# Designing a minibinder against a Paenibacillus GNAT acetyltransferase

The target is an acetyltransferase (GNAT) family protein from Paenibacillus.

Target sequence: MYSFRDSNQKDFDDIAAFTKDRTESFYMFPKGRFPVESKQLYEVSLTRLMPTVIEFDQQVVGYSNFYDLVEGEYCWLGNVIIHRDFRGKGAGKYLMEVMITKAREELKVKQLQLVCHNTNTKALFMYYKLGFEPFDIKLAKDYNNEDVAGIKMRTSLSKD

Starting binder sequence: DDDDPKLLQKIQEALLEIYQKIKAILKDEKGGDFEVRKEKRKVLKMLKDLLKKYIEEVIKEEKKKEKK

Folding the sequences together gives this model.
Amino acid sequence: MYSFRDSNQKDFDDIAAFTKDRTESFYMFPKGRFPVESKQLYEVSLTRLMPTVIEFDQQVVGYSNFYDLVEGEYCWLGNVIIHRDFRGKGAGKYLMEVMITKAREELKVKQLQLVCHNTNTKALFMYYKLGFEPFDIKLAKDYNNEDVAGIKMRTSLSKD
Amino acid sequence: DDDDPKLLQKIQEALLEIYQKIKAILKDEKGGDFEVRKEKRKVLKMLKDLLKKYIEEVIKEEKKKEKK
Repeated sequence: MYSFRDSNQKDFDDIAAFTKDRTESFYMFPKGRFPVESKQLYEVSLTRLMPTVIEFDQQVVGYSNFYDLVEGEYCWLGNVIIHRDFRGKGAGKYLMEVMITKAREELKVKQLQLVCHNTNTKALFMYYKLGFEPFDIKLAKDYNNEDVAGIKMRTSLSKD
Repeated sequence: DDDDPKLLQKIQEALLEIYQKIKAILKDEKGGDFEVRKEKRKVLKMLKDLLKKYIEEVIKEEKKKEKK
């Protein structure tokens, strides 16, 4: 059964090891170095809001945070990272539901926003299933300096 | 989650086509912000329609699996 809690510094050793895949590391931490460094993730978390982990059987299996809060309007969901062995097993959905609830009830924003790269199709469909819809597009570069699109998606956090 | 590999490939190809339209819009400096926003809205509608089509196919495939 999944549970959630605030992150601590030691968690980032676990989170940094969630993937050895260059492409997945880019999707999860676009501005980070590869291989993912625990120290870099931790330092970024100090600039973010509500850094949160999810656990399964006391194992850290997911992580996310918020950034760029516009009070009463919106914030951005960042660094959505799922342990590679827990993808397709409800961990992503659970994490997103936790973060949606926190954005609605703790940060009290009307909308939660995120960027999903066009090449990350599984995440794009997961976000859409969860009620996120595309609202804008930006040009970005991947880790090979090749053009990709950042798809801005958002969901309304109005009451049920 | 249990996506058909051929369905996923078709959707990825369609996303690539949408991306090429996005790239053209964002690198082309013709017209002002209004024209760019207008073209973005068209591409965003295409993307939403593709996502709706994907979800419809996933639901259809799940119903086939539930015939037991």

All structures and binding effects described here are computer predictions, not measurements.

1. What happens when the binder takes Y19→M in helix 1 and L51→H in helix 2? The pair is predicted to impair binding, so the starting design remains the current lead. M19 still lies against the target's V148 and A149, but loses the tyrosine's contact with N118 and its hydrogen bond to the D147 backbone. L51 sat among the target's L124, F125, Y128 and P134, whereas the more polar histidine reaches only Y128. Either loss could be responsible.

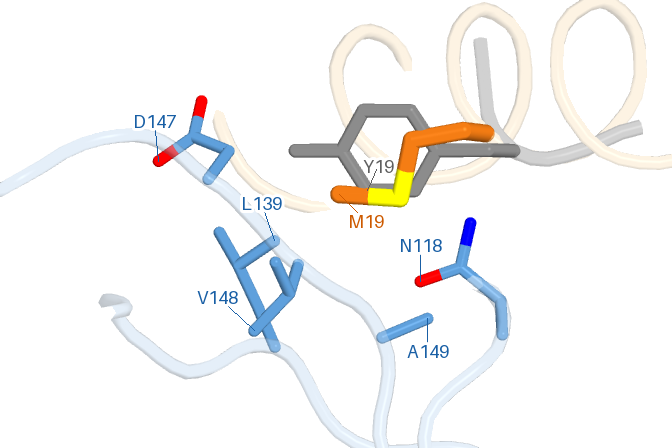
Y19→M beside target N118, D147, V148 and A149, with the old side chain gray, the new one orange and target residues blue. Each close-up shows one of several predicted models, with close polar atoms joined by dashes; the text counts only contacts that most of the models share.

2. How does the binder fare with I11→F in helix 1 and G31→L in a loop? This variant is expected to be a stronger binder and becomes the current lead. F11 meets the target's F125, as isoleucine did, and may benefit from pairing aromatic rings. Position 31 makes no lasting target contact either way. Elsewhere, binder L8 settles against the target's K122 and F125, and binder D3 forms a salt bridge with K129. Neither mutation can be credited alone.

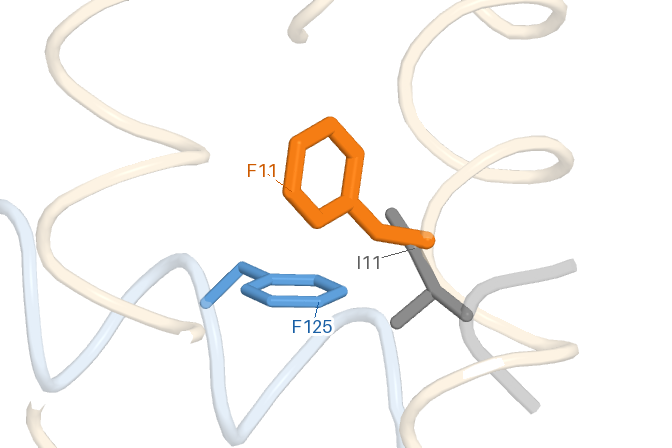
I11→F beside target F125.

3. What about Y19→F, together with L44→V in helix 2? These mutations are expected to enhance affinity, and both pass into the current lead. F19 gives up the hydrogen bond but keeps its ring against the target's N118, V148 and A149, and now rests on D147 too. The smaller V44 retains the target's P134, F135 and D136 while letting go of I137, and binder D3 loses its salt bridge. The contacts do not readily explain the gain, though the tyrosine hydroxyl appears dispensable.

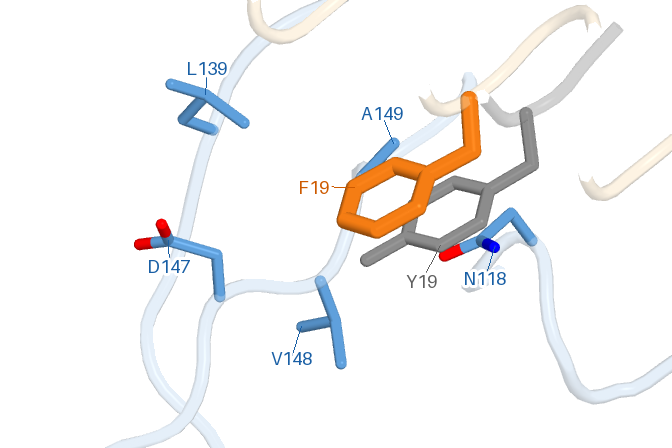
Y19→F with target N118, L139, D147, V148 and A149.

4. Does it matter if the lead takes D2→E near its N-terminus and K23→F in helix 1? Predicted binding is essentially unchanged, and neither mutation is kept. Position 2 stays clear of the target. Where K23 touched only the target's D147, F23 spreads over L139, D147, V148 and A149. But binder F19 loses those last three, so one ring seems simply to take over from another.

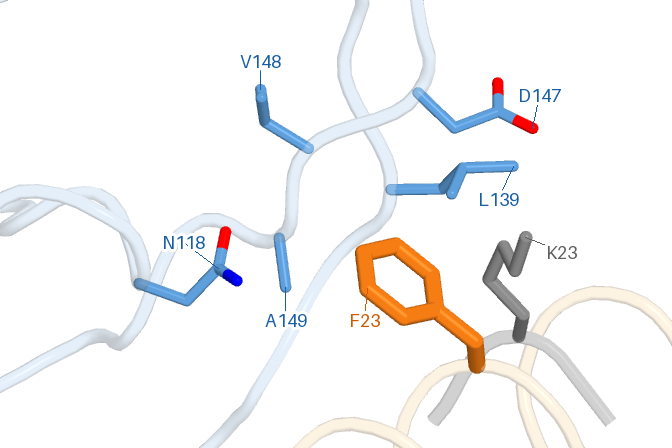
K23→F with target L139, D147, V148 and A149.

5. What do L8→M and Q12→E do in helix 1? Affinity is expected to stay about the same, so the lead stands. Methionine, like leucine, only grazes the target's T121. E12 comes closer to that threonine than glutamine did and hydrogen-bonds to it. The new bond may only repay the cost of drawing a carboxylate out of water.

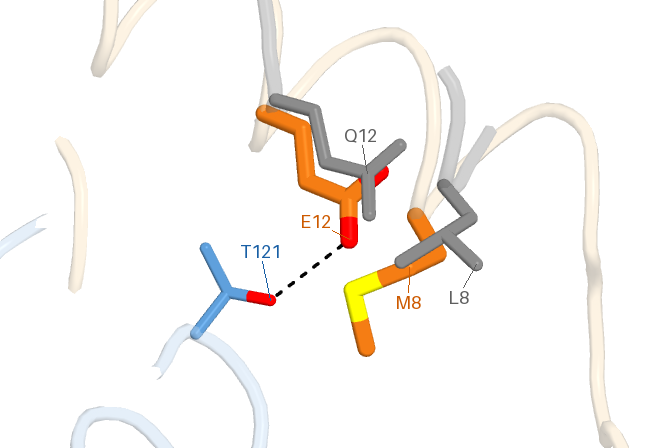
L8→M and Q12→E near target T121.

6. And if Q12→E comes with D2→E and, in helix 2, Y54→F? This variant is predicted to bind about as well as the lead and is set aside. E12 again hydrogen-bonds to the target's T121, while E2 just brushes G88. F54 lies on the target's F125 as tyrosine did, suggesting that this contact has no need of the hydroxyl.

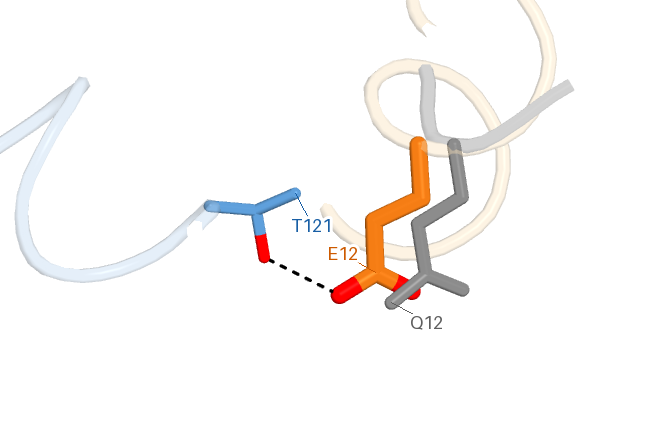
Q12→E beside target T121.

7. How does helix 2 take V43→F, Y54→E and I55→Y? No real change in affinity is predicted, and the lead stays. Each new side chain keeps its predecessor's target partners: I137 for F43, F125 for E54, and F125, Y128 and K129 for Y55. Binder F19 trades the target's N118 for L139, and binder L15 and I22 lose some packing. These helix 2 positions seem tolerant, though opposing effects could be cancelling.

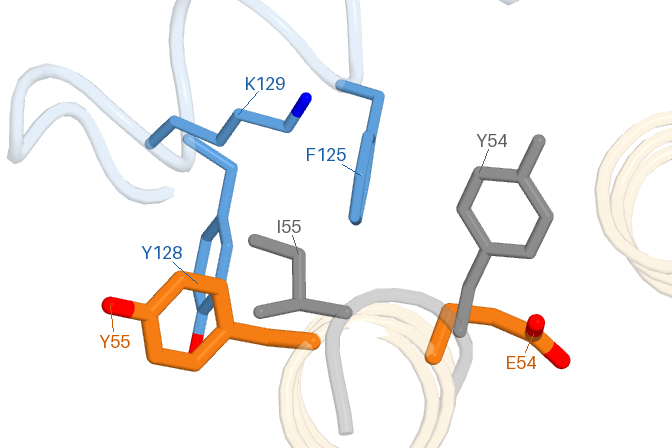
I55→Y and Y54→E with target F125, Y128 and K129.

8. What comes of L26→V in helix 1 with K48→Q and Y54→F in helix 2? Binding is predicted to hold level, so none is adopted. The shorter V26 keeps the target's L139 but no longer reaches I137 or K138. Q48 stays on the target's P134 and adds a hydrogen bond to its backbone, while F54 remains on F125. Binder K23 also gains a salt bridge to the target's D147. The gains and losses apparently balance.

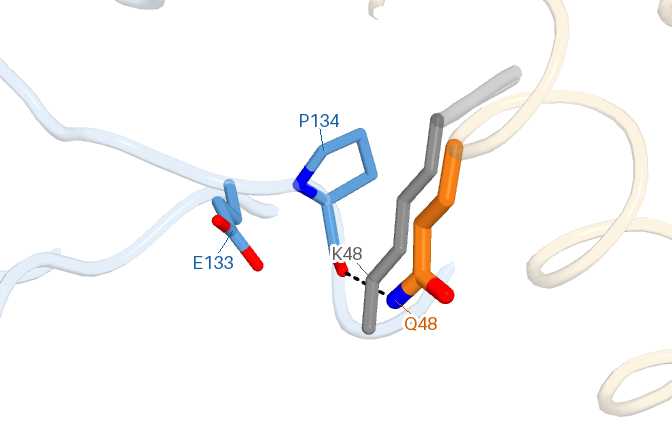
K48→Q beside target E133 and P134.

9. What if helix 2 carries L47→R and L51→P? The variant is expected to be a far weaker binder and is dropped. In the lead, L47 rests on the target's P134 and I151, and L51 on L124, Y128 and P134. The variant has no reliable predicted placement, so its contacts cannot be read. Arginine would bring charge to a hydrophobic patch and proline tends to break helices, so either could do the damage.

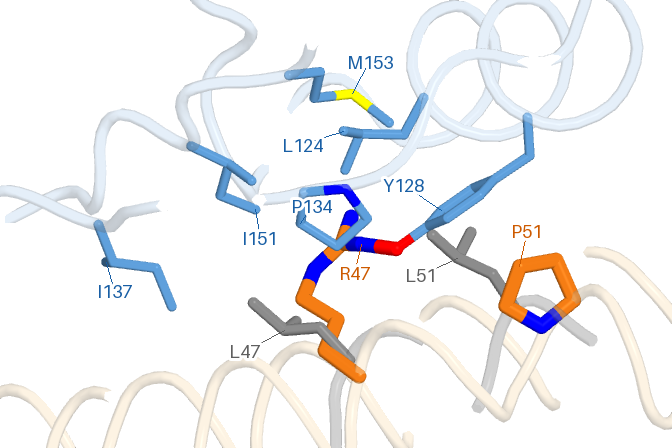
L47→R and L51→P with target L124, Y128, P134 and I151.

10. Where do F19→L and K27→E in helix 1, plus K52→F in helix 2, leave the design? Expected affinity is much the same, and the lead is retained. L19 loses the target's N118 but still covers D147, V148 and A149, so an aliphatic side chain can apparently serve here. E27 replaces a salt bridge to the target's D147 with a like-charge approach, but binder K23 picks up that bridge, perhaps compensating. Position 52 only skims the target's Y128, before and after.

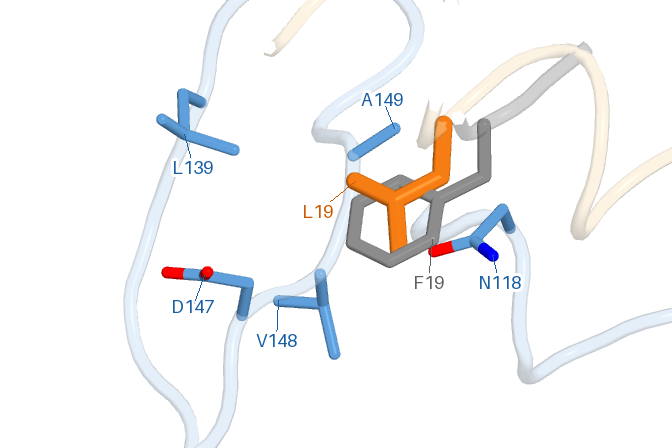
F19→L with target N118, D147, V148 and A149.

11. What is the effect of L26→W and K48→V? They are predicted to leave binding about where it was, and are not kept. W26 adds the target's A149 to the I137, K138 and L139 that leucine touched, and V48 reaches E133 as well as P134. However, binder I22 loses the target's A149, and binder K40 loses its hydrogen bond to the I137 backbone. The extra bulk seems mostly to redistribute contacts.

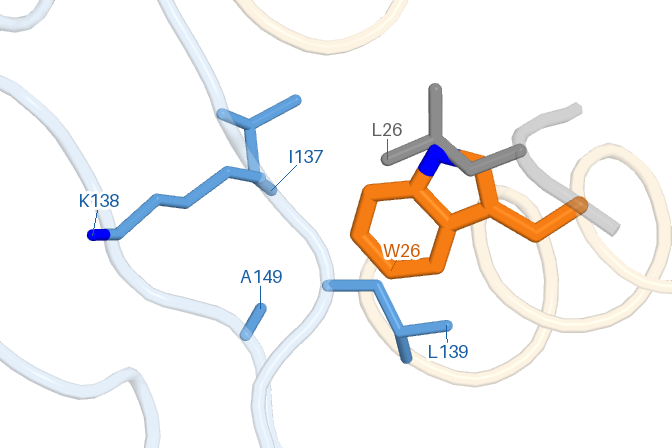
L26→W with target I137, K138, L139 and A149.

12. What do K48→Q and Y54→F do by themselves? Little difference in affinity is expected, and the lead holds. Q48 again hydrogen-bonds to the backbone of the target's P134, and F54 stays on F125. Since variant 8 differs only by L26→V and fares similarly, that shortening appears roughly neutral in this setting.

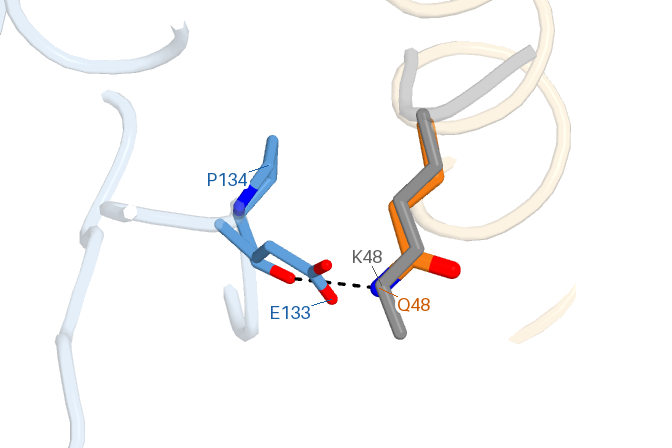
K48→Q with target E133 and P134.

13. How about L15→V in helix 1 with V44→Q in helix 2? These are predicted to impair binding severely and are discarded. V15 keeps the target's T121 and L124 and adds N118, though valine suits a helix less well than leucine. Q44 hydrogen-bonds to the target's F135 backbone but gives up P134 and D136, and binder L51 also comes off P134. Loss of nonpolar cover on that proline is a plausible cause, but the mutations are not tested separately.

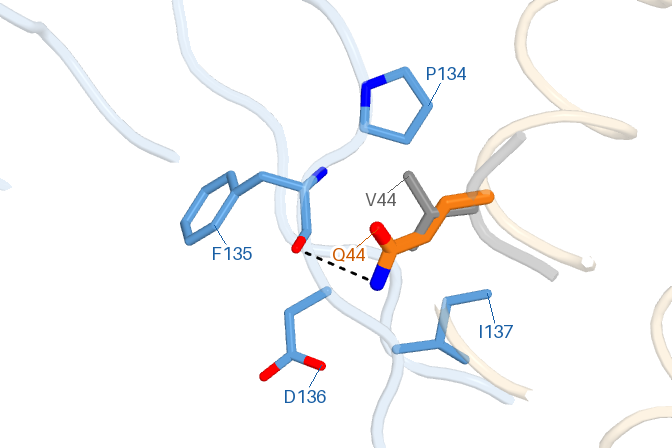
V44→Q with target P134, F135, D136 and I137.

14. What follows from F19→E, with K40→P and L51→N in helix 2? A large reduction in affinity is expected, so the lead is unchanged. The binder shifts on the target. E19 hydrogen-bonds to the target's N118 but abandons D147, V148 and A149. P40 still touches the target's I137, yet loses lysine's hydrogen bond to that backbone and its salt bridge to D136. N51 retains only the target's Y128. Polar replacements at two hydrophobic sites and a proline within a helix could all contribute.

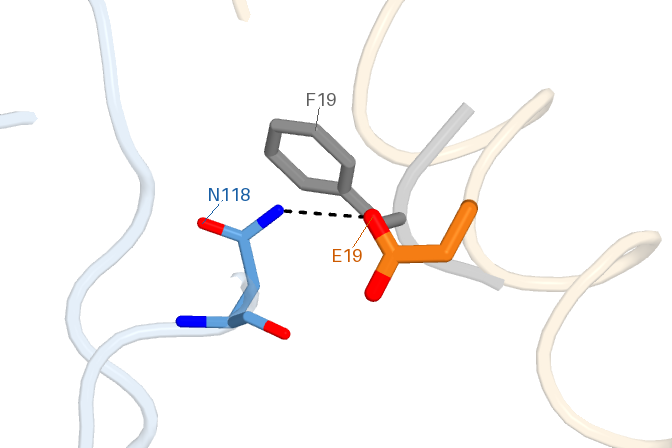
F19→E near target N118, with the old binder laid onto the new pose.

15. How do K27→R and L47→Y compare with the lead? They are expected to reduce affinity and are left behind. R27 keeps the salt bridge to the target's D147, remains near the like-charged K141, and loses L139. Y47 adds the target's L124 and I137 to P134 and I151, while binder L26 comes off K138 and binder K40 packs less closely on I137. The bulky, hydroxyl-bearing ring may fit poorly despite its reach, though arginine could share the blame.

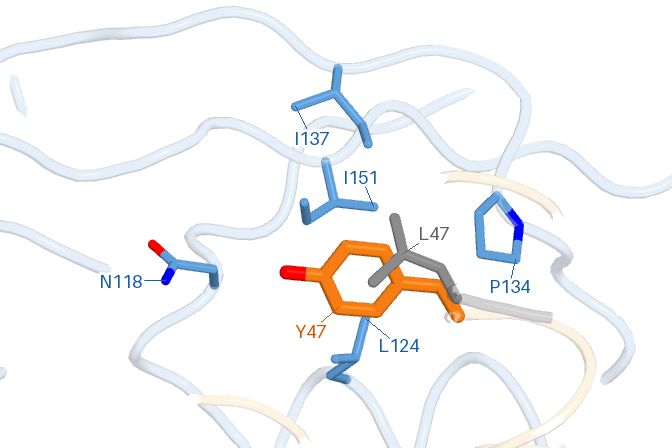
L47→Y with target L124, P134, I137 and I151.

16. What happens when L26→V and Y54→F are joined by I55→E in helix 2? The combination is predicted to improve binding and becomes the current lead. Of their former target partners, V26 keeps only L139, F54 keeps F125, and E55 keeps F125 and Y128 but loses K129. Binder F19 gains the target's L139, and binder K23 forms a salt bridge to D147. The first two mutations appeared in neutral variants, which hints at I55→E without isolating it. Glutamate might suit the positive charge of the target's K129, but no salt bridge forms, and the contacts leave the gain unexplained.

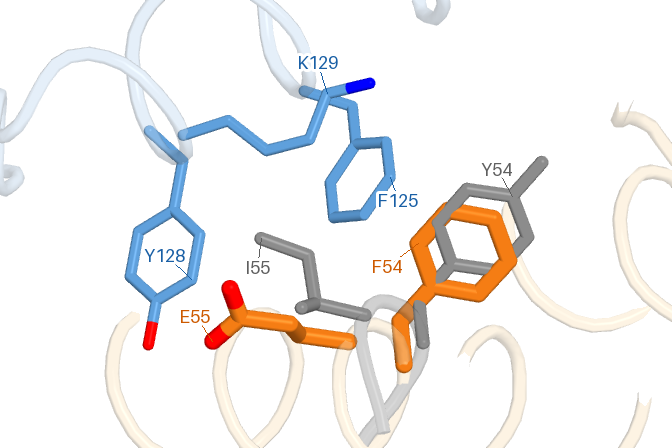
I55→E and Y54→F with target F125, Y128 and K129.

The best design overall is variant 16, carrying I11→F, Y19→F, L26→V, G31→L, L44→V, Y54→F and I55→E. It is expected to be a far stronger binder than the starting design, and its interface is predicted with confidence.

Final binder sequence: DDDDPKLLQKFQEALLEIFQKIKAIVKDEKLGDFEVRKEKRKVVKMLKDLLKKFEEEVIKEEKKKEKK

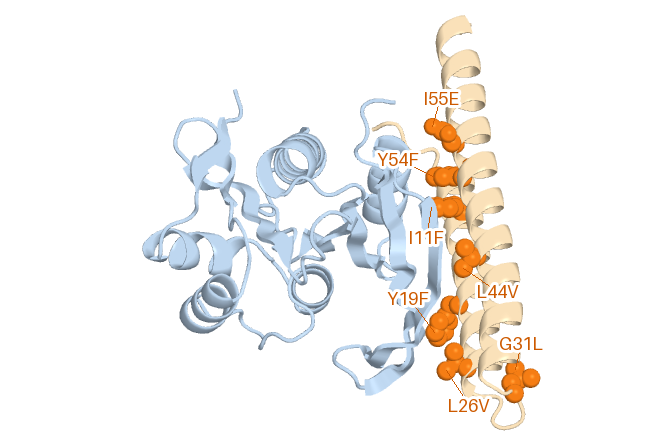
The whole final complex, with the target pale blue, the binder pale orange and the side chains that differ from the start as orange spheres.

So what does this target want from a binder? The predictions favor two helices presenting a largely hydrophobic face, although most of the evidence comes from combined mutations. On binder helix 2, they favor a small nonpolar residue at 44 and leucines at 47 and 51, together covering the target's L124, Y128, P134, I137 and I151. On helix 1, they favor F11 and L15 by the target's T121, and phenylalanine at 19 against N118, L139 and D147 to A149, with leucine a tolerated alternative.

Around this core, the favored design pairs binder K40 with the target's D136 and I137 backbone, and binder K23 and K27 with D147. Binder positions 12, 26, 43, 48, 54 and 55 accept more variety, with V26, F54 and E55 in the best combination.

The predictions argue against polar residues at binder positions 44 and 51, charge at 19, arginine or tyrosine at 47, and proline within helix 2. An added hydrogen bond or a bulkier side chain offers little predicted benefit when it comes at the expense of existing packing.